# A nanobody interface with a NUDIX domain

The target was a NUDIX domain-containing protein from a Chloroflexota bacterium. Its binding site combined strand residues and surrounding loops with a group of helical glutamates.

Target sequence: MWVQVAANVAVERDDGLLLVKLNYGPRSGRWALPGGLVEDDETTEAAARRETEEETGLRVELDGLLTTWMRPGFPVLVVIYRGRIVGGDLKPAPEEASDVAFFPRAELPPLAELAWPSTAHGVDTWRAFETPRP

Starting nanobody (VHH), numbered sequentially along the chain: QVQLVESGGGLVQAGGSLRLSCAASGITFALNFMGWYRQAPGKERELVAGIRLDDGSTYYADSVKGRFTISRDNAKNTVYLQMNSLKPEDTAVYYCAASDNKSGLNRYWGQGTQVTVSS

Folding the sequences together gives this model.
């Protein structure tokens, strides 16, 4: 099997989720989780932190694996982490994103405004972790 | 804005050869992958051959190994599929596909080119 790896982060602040609005590709104008392809000699965790900072200006620490996404016939494994902000200033990278924003859990974009099935899966999974059990 | 343009399809007798070309345009950043998928009537689209554009590594489906060769023009976003020893079961619409080097999740498709192999 020939598979590439992408690493994305569900960055949370208060009860909100960070999304980036793409300004490239056929899904331009739609929202995605920050992240990107894992480079040679790089861990998935390092790629997740690096891509998040590059795209959003935020330095993050990872709080564990949220989920993964993969589809037969699509040669990318997406690894999605949970993360929290430890520094930086929120600012979209102009080459990749037209906007960055935190969405309150109740106001997450609808499916039609999300970039990829992996984004939808990550957002839905993150939403499901929202409520601690009594 | 990204366009993939295929050429080189057609009708050929079994045992014959064809060379497909795919040129990408409208791209201002590097592509990560280019490759060829095919779809026969009533079947799902399958990856036939691919090339990773950063290191030149290649993939072939088992059904085409030893008969098909993917290659690229190092100076351009163009790939070729040399198809030798063609069989009737290779009959399909062949689609060029590409992905970006940022997310890896965008998939760009060409319009498809028909390859028909007569017995």

At the outset, the binder's CDR3 loop touched target Tyr24, Pro26, Leu37, Phe74 and Trp116, among others, and formed a salt bridge with target Glu96. CDR1 and CDR2 met target Trp2, Gln4 and Asp40. All structures and outcomes were computed rather than measured, with each edit's effect inferred from the predicted interface. Each variant was built on, and compared with, the current lead, meaning the best design up to that point.

## The CDR3 loop

The first variant, Asp100Tyr, was predicted to destabilize the complex. The binder's aspartate had only grazed target Tyr24 and Leu37. An aromatic ring might in principle have packed against either, but the variant could not be placed reliably on the target, so no new contacts were available to explain the loss.

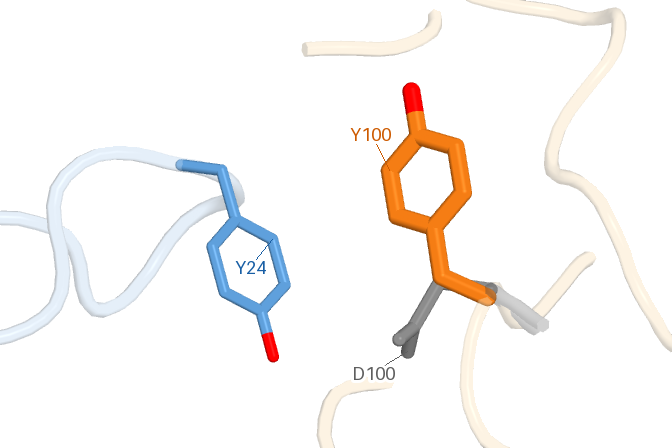
Asp100Tyr laid onto the earlier design's pose near target Tyr24, with the old side chain in gray, the new one in orange and the target in blue. These views use one predicted model apiece and draw its polar contacts as dashes; the description keeps to bonds found in a majority of the models.

With Arg107Val, predicted affinity increased, and this variant became the current lead. Both side chains rested against target Phe74. A compact hydrocarbon group may have suited that ring better than a long, charged arginine, which has more flexibility to give up on binding.

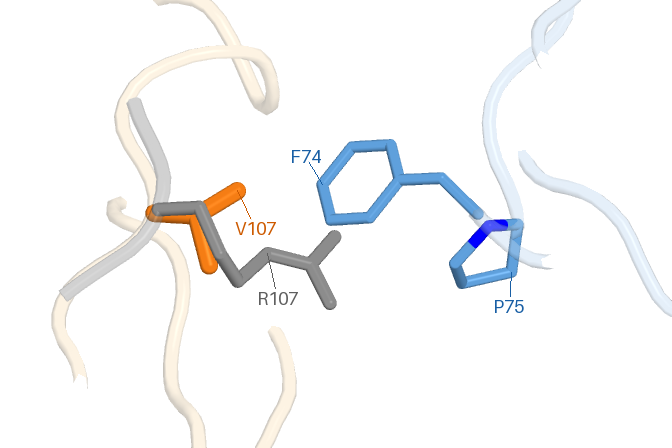
Arg107Val beside target Phe74 and Pro75.

Ser103Gly weakened the modelled interaction. The binder's serine had lain against target Trp116, whereas the glycine variant had no dependable binding geometry. Removing the side chain could have cost that contact or made the loop too flexible.

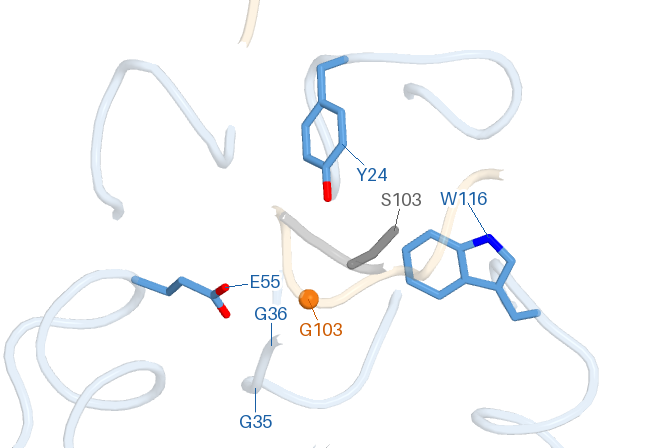
Ser103Gly with target Tyr24, Gly35, Gly36, Glu55 and Trp116.

Ser103Tyr also had a negative predicted effect. The placement was again uncertain, leaving open what became of the contact with target Trp116. Since both a smaller and a much larger residue fared worse, serine may have been about the size this space could accept.

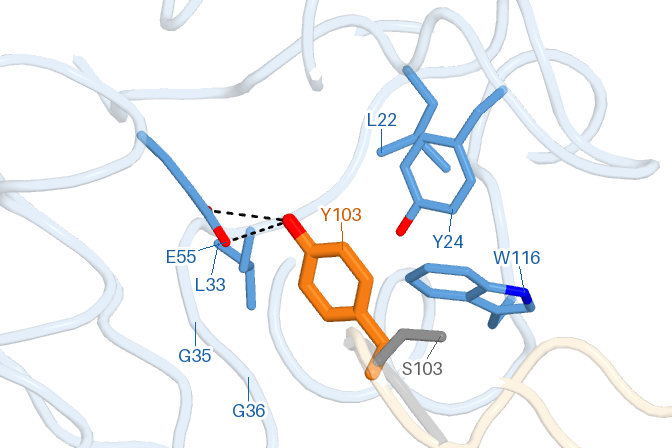
Ser103Tyr among target residues including Leu22, Tyr24, Glu55 and Trp116.

## CDR1 and the surface around target Leu37

Asn32Ser and Asn101Ser together were predicted to stabilize the complex, and both were carried forward. In CDR1, Ser32 kept the asparagine's hydrogen bond to target Gln4 but gave up its packing on target Leu37. Binder residue 101 only brushed that leucine before and after. Shorter polar groups may have fitted more easily, although neither edit could be credited alone.

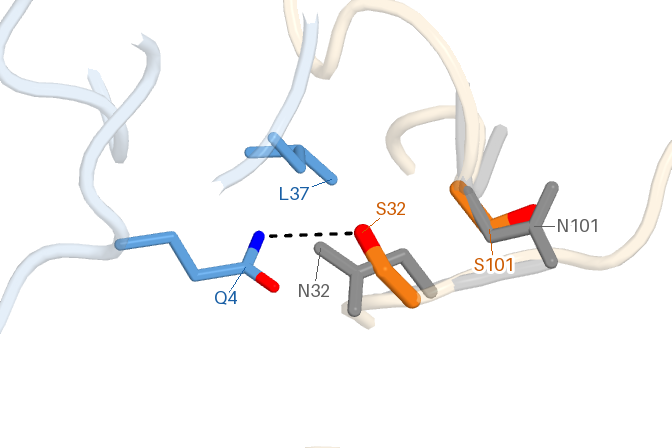
Asn32Ser and Asn101Ser near target Gln4 and Leu37.

Gly104Gln sharply decreased predicted affinity. The binder's glycine had made only glancing contact with target Leu37 and Val76, and the variant gave no trustworthy pose. Glycine fits tight spaces and permits backbone angles that other residues resist, and either property might have mattered here.

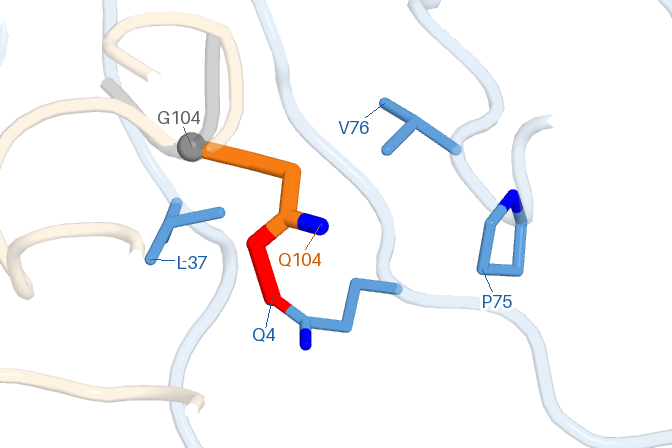
Gly104Gln with target Gln4, Leu37, Pro75 and Val76.

After Met34Val, the modelled interaction got stronger, and the edit joined the current lead. Neither side chain touched the target consistently. Elsewhere, binder Lys102 gained packing on target Tyr24 and lost a salt bridge with target Glu54, while binder Tyr37 lost its hydrogen bond to the backbone of target Gly73. These mixed changes did not explain the gain, which may have arisen from packing within the nanobody.

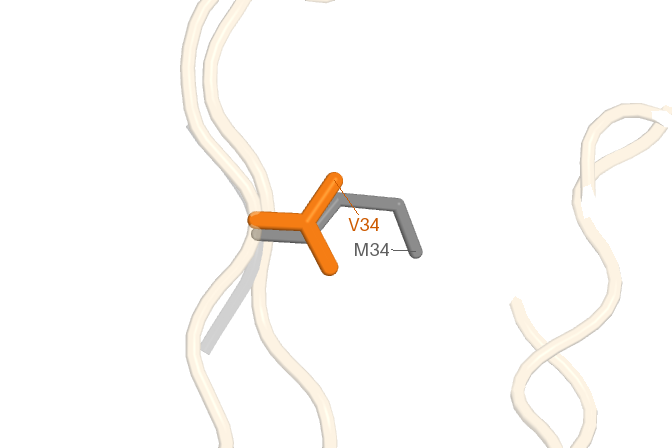
Met34Val, with no target residue close enough to be drawn.

Combining Asp54Ser with Ser103Leu had a strongly negative predicted effect. The CDR2 edit removed a negative charge close to target Asp40, which would ordinarily relieve repulsion. Binder Leu103 kept contact with target Trp116 and reached target Gly36, but binder Leu105 came away from target Val78. Given the earlier results at position 103, leucine was the likelier cause, though the pair did not isolate it.

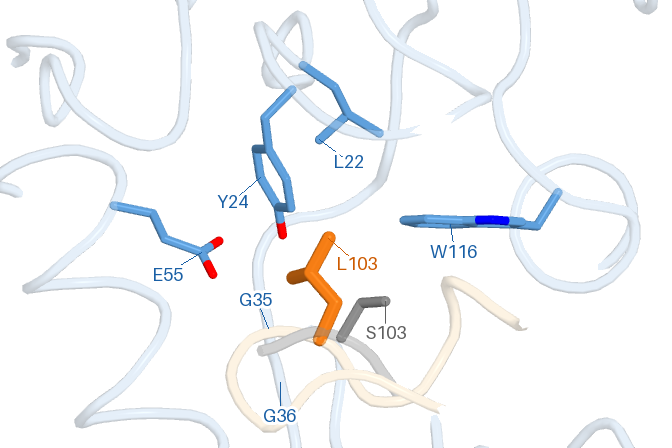
Ser103Leu among target residues including Tyr24, Gly36 and Trp116.

## Around target Gln4 and Phe74

Ser99Leu increased predicted affinity and was retained. The binder's serine had hydrogen-bonded to target Gln4 and touched target Phe74; leucine kept only the latter contact, offering the ring more nonpolar surface. Target Gln4 instead gained a backbone hydrogen bond from binder Ser32 and packing from binder Arg52, and binder Tyr37 recovered its bond to target Gly73. Binder Asp55 also left the like charge of target Asp40. Together these changes apparently outweighed losing the salt bridge from binder Arg52 to that aspartate and the packing of binder Leu105 on target Val78.

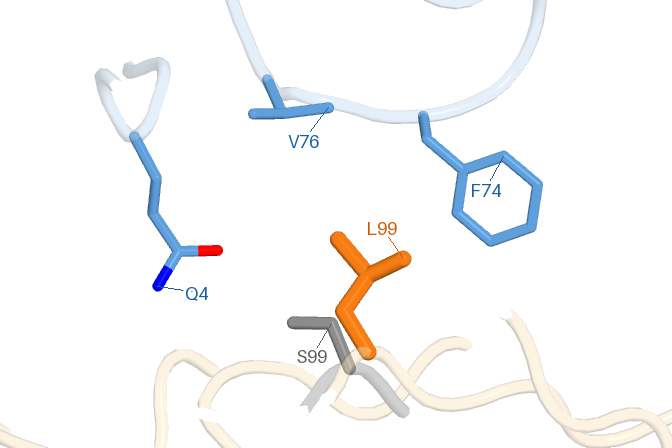
Ser99Leu with target Gln4, Phe74 and Val76.

Gly104Gln, repeated on this new lead, was again predicted to destabilize the complex severely. This time the glutamine could be placed, lying against target Gln4 and Leu37. Binder Arg52 regained its salt bridge, and binder Leu105 made a backbone hydrogen bond to target Trp116. However, binder Ser32 lost a hydrogen bond to target Gln4, and the bond between the backbones of binder Lys102 and target Leu37 broke. The added bulk seemed to displace interactions worth more than those it created.

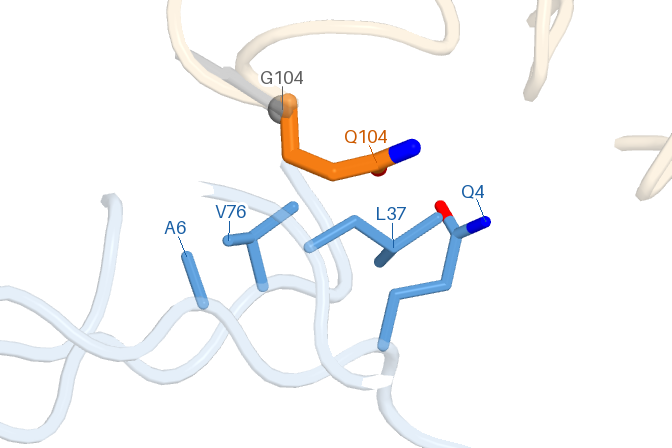
Gly104Gln beside target Gln4, Ala6, Leu37 and Val76.

Ala30Ser left predicted affinity essentially unchanged and was not adopted. Neither residue at this CDR1 position made lasting contact with the target, so the added hydroxyl had no evident partner there.

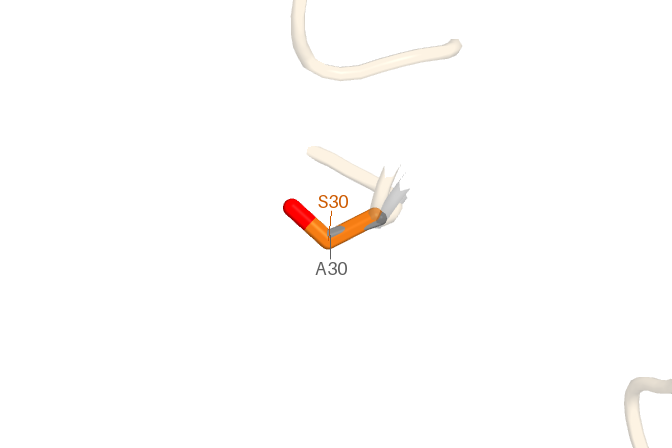
Ala30Ser, with no target residue near enough to appear.

With Leu99Gly, the modelled interaction became much weaker. Binder position 99 lost its hold on target Phe74, as did binder Phe33 and Tyr37, and binder Ser32 lost its backbone bond to target Gln4. New packing by binder Leu47 on target Trp2, and by binder Leu105 on target Phe74 and Val76, did not compensate. Leu99 thus appeared to support a whole cluster of binder side chains around the ring.

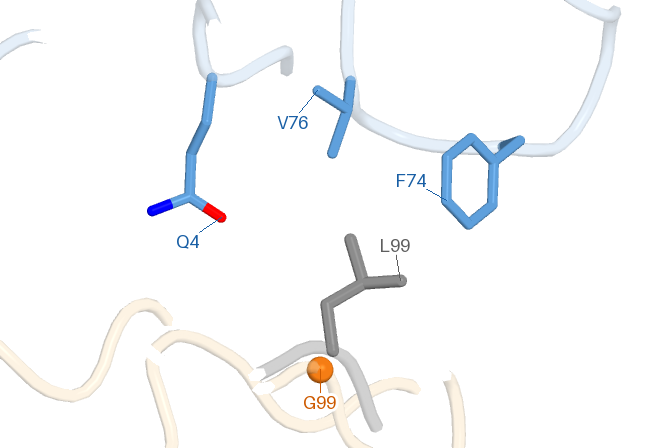
Leu99Gly near target Gln4, Phe74 and Val76.

Ser32Val caused a large decrease in predicted affinity. Valine packed against target Gln4 and Leu37, but both of serine's hydrogen bonds to that glutamine disappeared, along with its contact with binder Arg52. Valine has no hydroxyl, and nonpolar contact was probably a poor substitute for satisfying the target's amide.

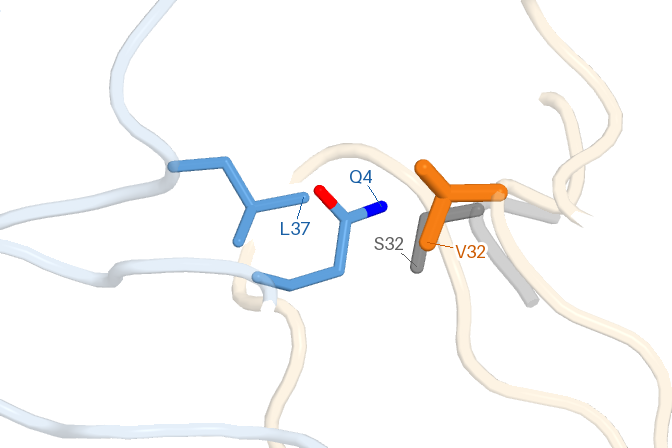
Ser32Val beside target Gln4 and Leu37.

## Target Trp116 and its neighbours

Arg52Leu with Leu105Gln had a roughly neutral predicted effect, so the current lead stood. Binder Leu52 touched target Trp2 and Gln4 just as arginine had. Binder Gln105 stayed against target Trp116, reached target Val78 and hydrogen-bonded to target Asn8 and Ser118, while binder Ser32 lost its backbone bond to target Gln4. The new bonds may only have repaid the cost of taking an amide out of water, or the edits may have offset each other.

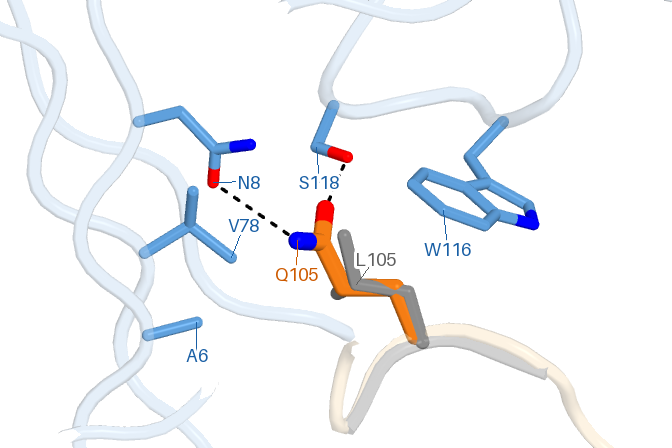
Leu105Gln with target Ala6, Asn8, Val78, Trp116 and Ser118.

The pair Ser101Tyr and Leu105Lys was predicted to destabilize the complex greatly. Binder Tyr101, like serine, merely skimmed target Leu37. Binder Lys105 kept the contact with target Trp116, added target Val78 and hydrogen-bonded to target Asn8. Meanwhile, binder Phe29 and Val107 lost their packing on target Tyr24 and Arg71, respectively. Placing a charge among nonpolar groups could have been costly, but the tyrosine might also have contributed.

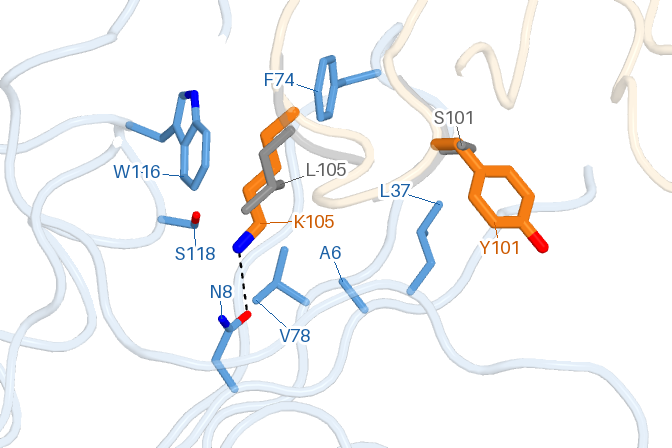
Leu105Lys and Ser101Tyr with target residues including Asn8, Leu37, Val78 and Trp116.

## The CDR1 and CDR2 face

When Ser32Tyr was combined with Ile51Tyr, the modelled interaction got far weaker. Binder residue 51 remained in marginal contact with target Trp2. Binder Tyr32 exchanged serine's hydrogen bonds for packing on target Gln4 and Leu37, and binder Arg52 switched from packing on that glutamine to hydrogen-bonding with it. Binder Lys102 lost both its backbone bond to target Leu37 and its salt bridge with target Glu96. The resemblance to Ser32Val pointed to position 32, without excluding the other edit.

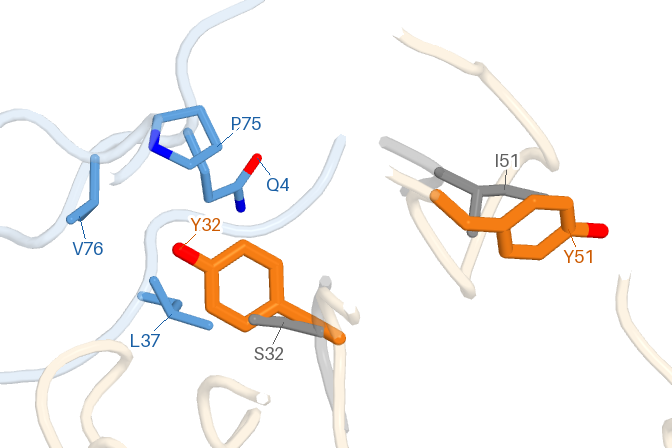
Ser32Tyr and Ile51Tyr with target Gln4, Leu37, Pro75 and Val76.

Phe33Arg lowered predicted affinity. The binder's phenylalanine had spanned target Trp2, Phe74 and Pro75, whereas arginine touched target Trp2 and Gln4. Hydrogen bonds from binder Ser32 to target Gln4 (through the backbone) and from binder Tyr37 to target Gly73 were lost. Binder Arg52 left the tryptophan for a salt bridge with target Asp40, but binder Asp55 also approached that negative charge. An aromatic side chain probably matched this patch of rings better.

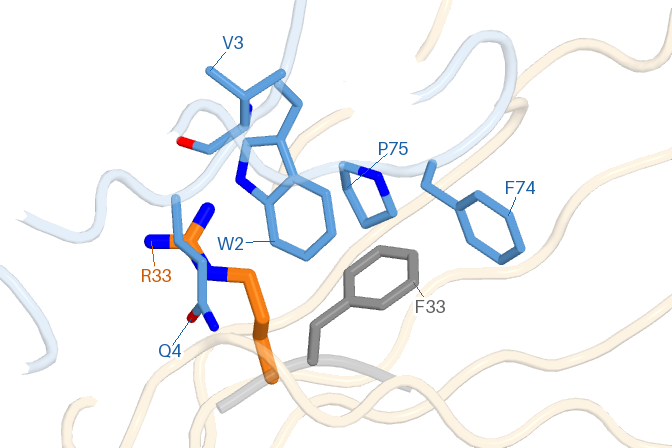
Phe33Arg with target Trp2, Val3, Gln4, Phe74 and Pro75.

For Phe29Ser with Asp54Gly, the predicted effect was positive, and both edits were kept. Binder Phe29 had packed on target Tyr24 and binder Asp54 had sat near target Asp40, but neither replacement contacted the target steadily. Binder Arg52 recovered its salt bridge with that aspartate, while binder Ser32 lost its backbone bond to target Gln4 and binder Val107 left target Arg71. Relief of charge repulsion was a plausible explanation, though the two contributions were not separated.

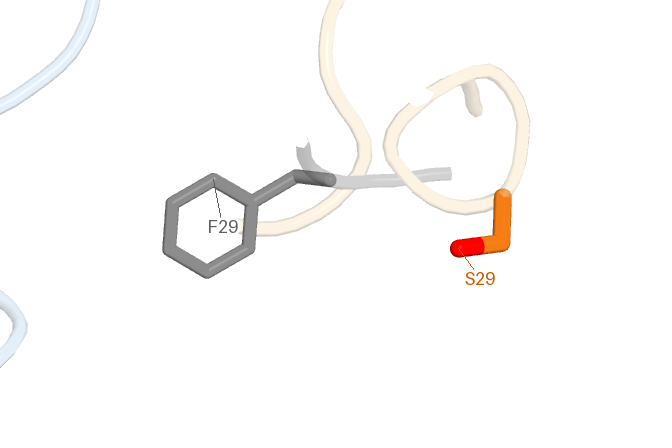
Phe29Ser, with the old binder laid onto the new pose and no target residue close enough to be drawn.

## The interface as a whole

This last variant was the best overall, with predicted affinity far above the starting design's and a confidently modelled interface. It carried Phe29Ser, Asn32Ser, Met34Val, Asp54Gly, Ser99Leu, Asn101Ser and Arg107Val.

Final sequence: QVQLVESGGGLVQAGGSLRLSCAASGITSALSFVGWYRQAPGKERELVAGIRLGDGSTYYADSVKGRFTISRDNAKNTVYLQMNSLKPEDTAVYYCAALDSKSGLNVYWGQGTQVTVSS

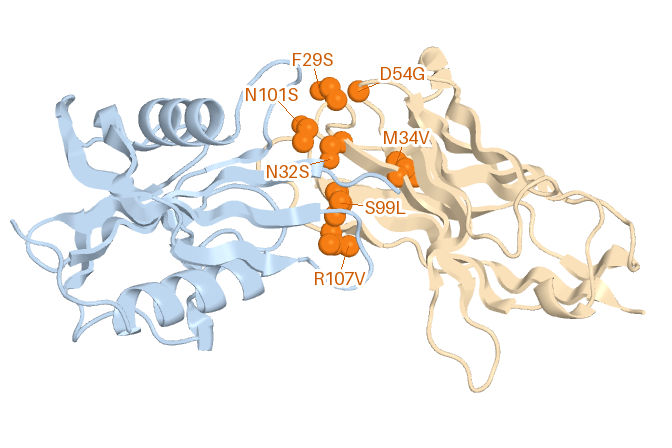
The whole final complex, with the target in pale blue, the binder in pale orange and side chains that differ from the start as orange spheres.

The predictions favored a nonpolar cluster around target Phe74, formed by binder Leu99 and Val107 with Tyr37, Ala97 and Trp109. They also favored an aromatic residue at binder position 33, against target Trp2 and Pro75, and a small hydrogen-bonding residue at position 32, facing target Gln4. In CDR3, they preferred the small Ser103 and Gly104, followed by an uncharged residue at 105 against target Trp116.

Binder Lys102 bonded to the backbone of target Leu37 and paired with target Glu51, Glu55 and Glu96, while binder Asn106 hydrogen-bonded to target Trp116. Neither was edited, so their importance rested on contacts alone.

The modelled results argued against bulk at binder positions 32, 103 and 104, glycine at 99 or 103, and arginine at 33 or 107. More tentatively, because those edits came in pairs, they disfavored lysine at 105 and an acidic side chain facing target Asp40.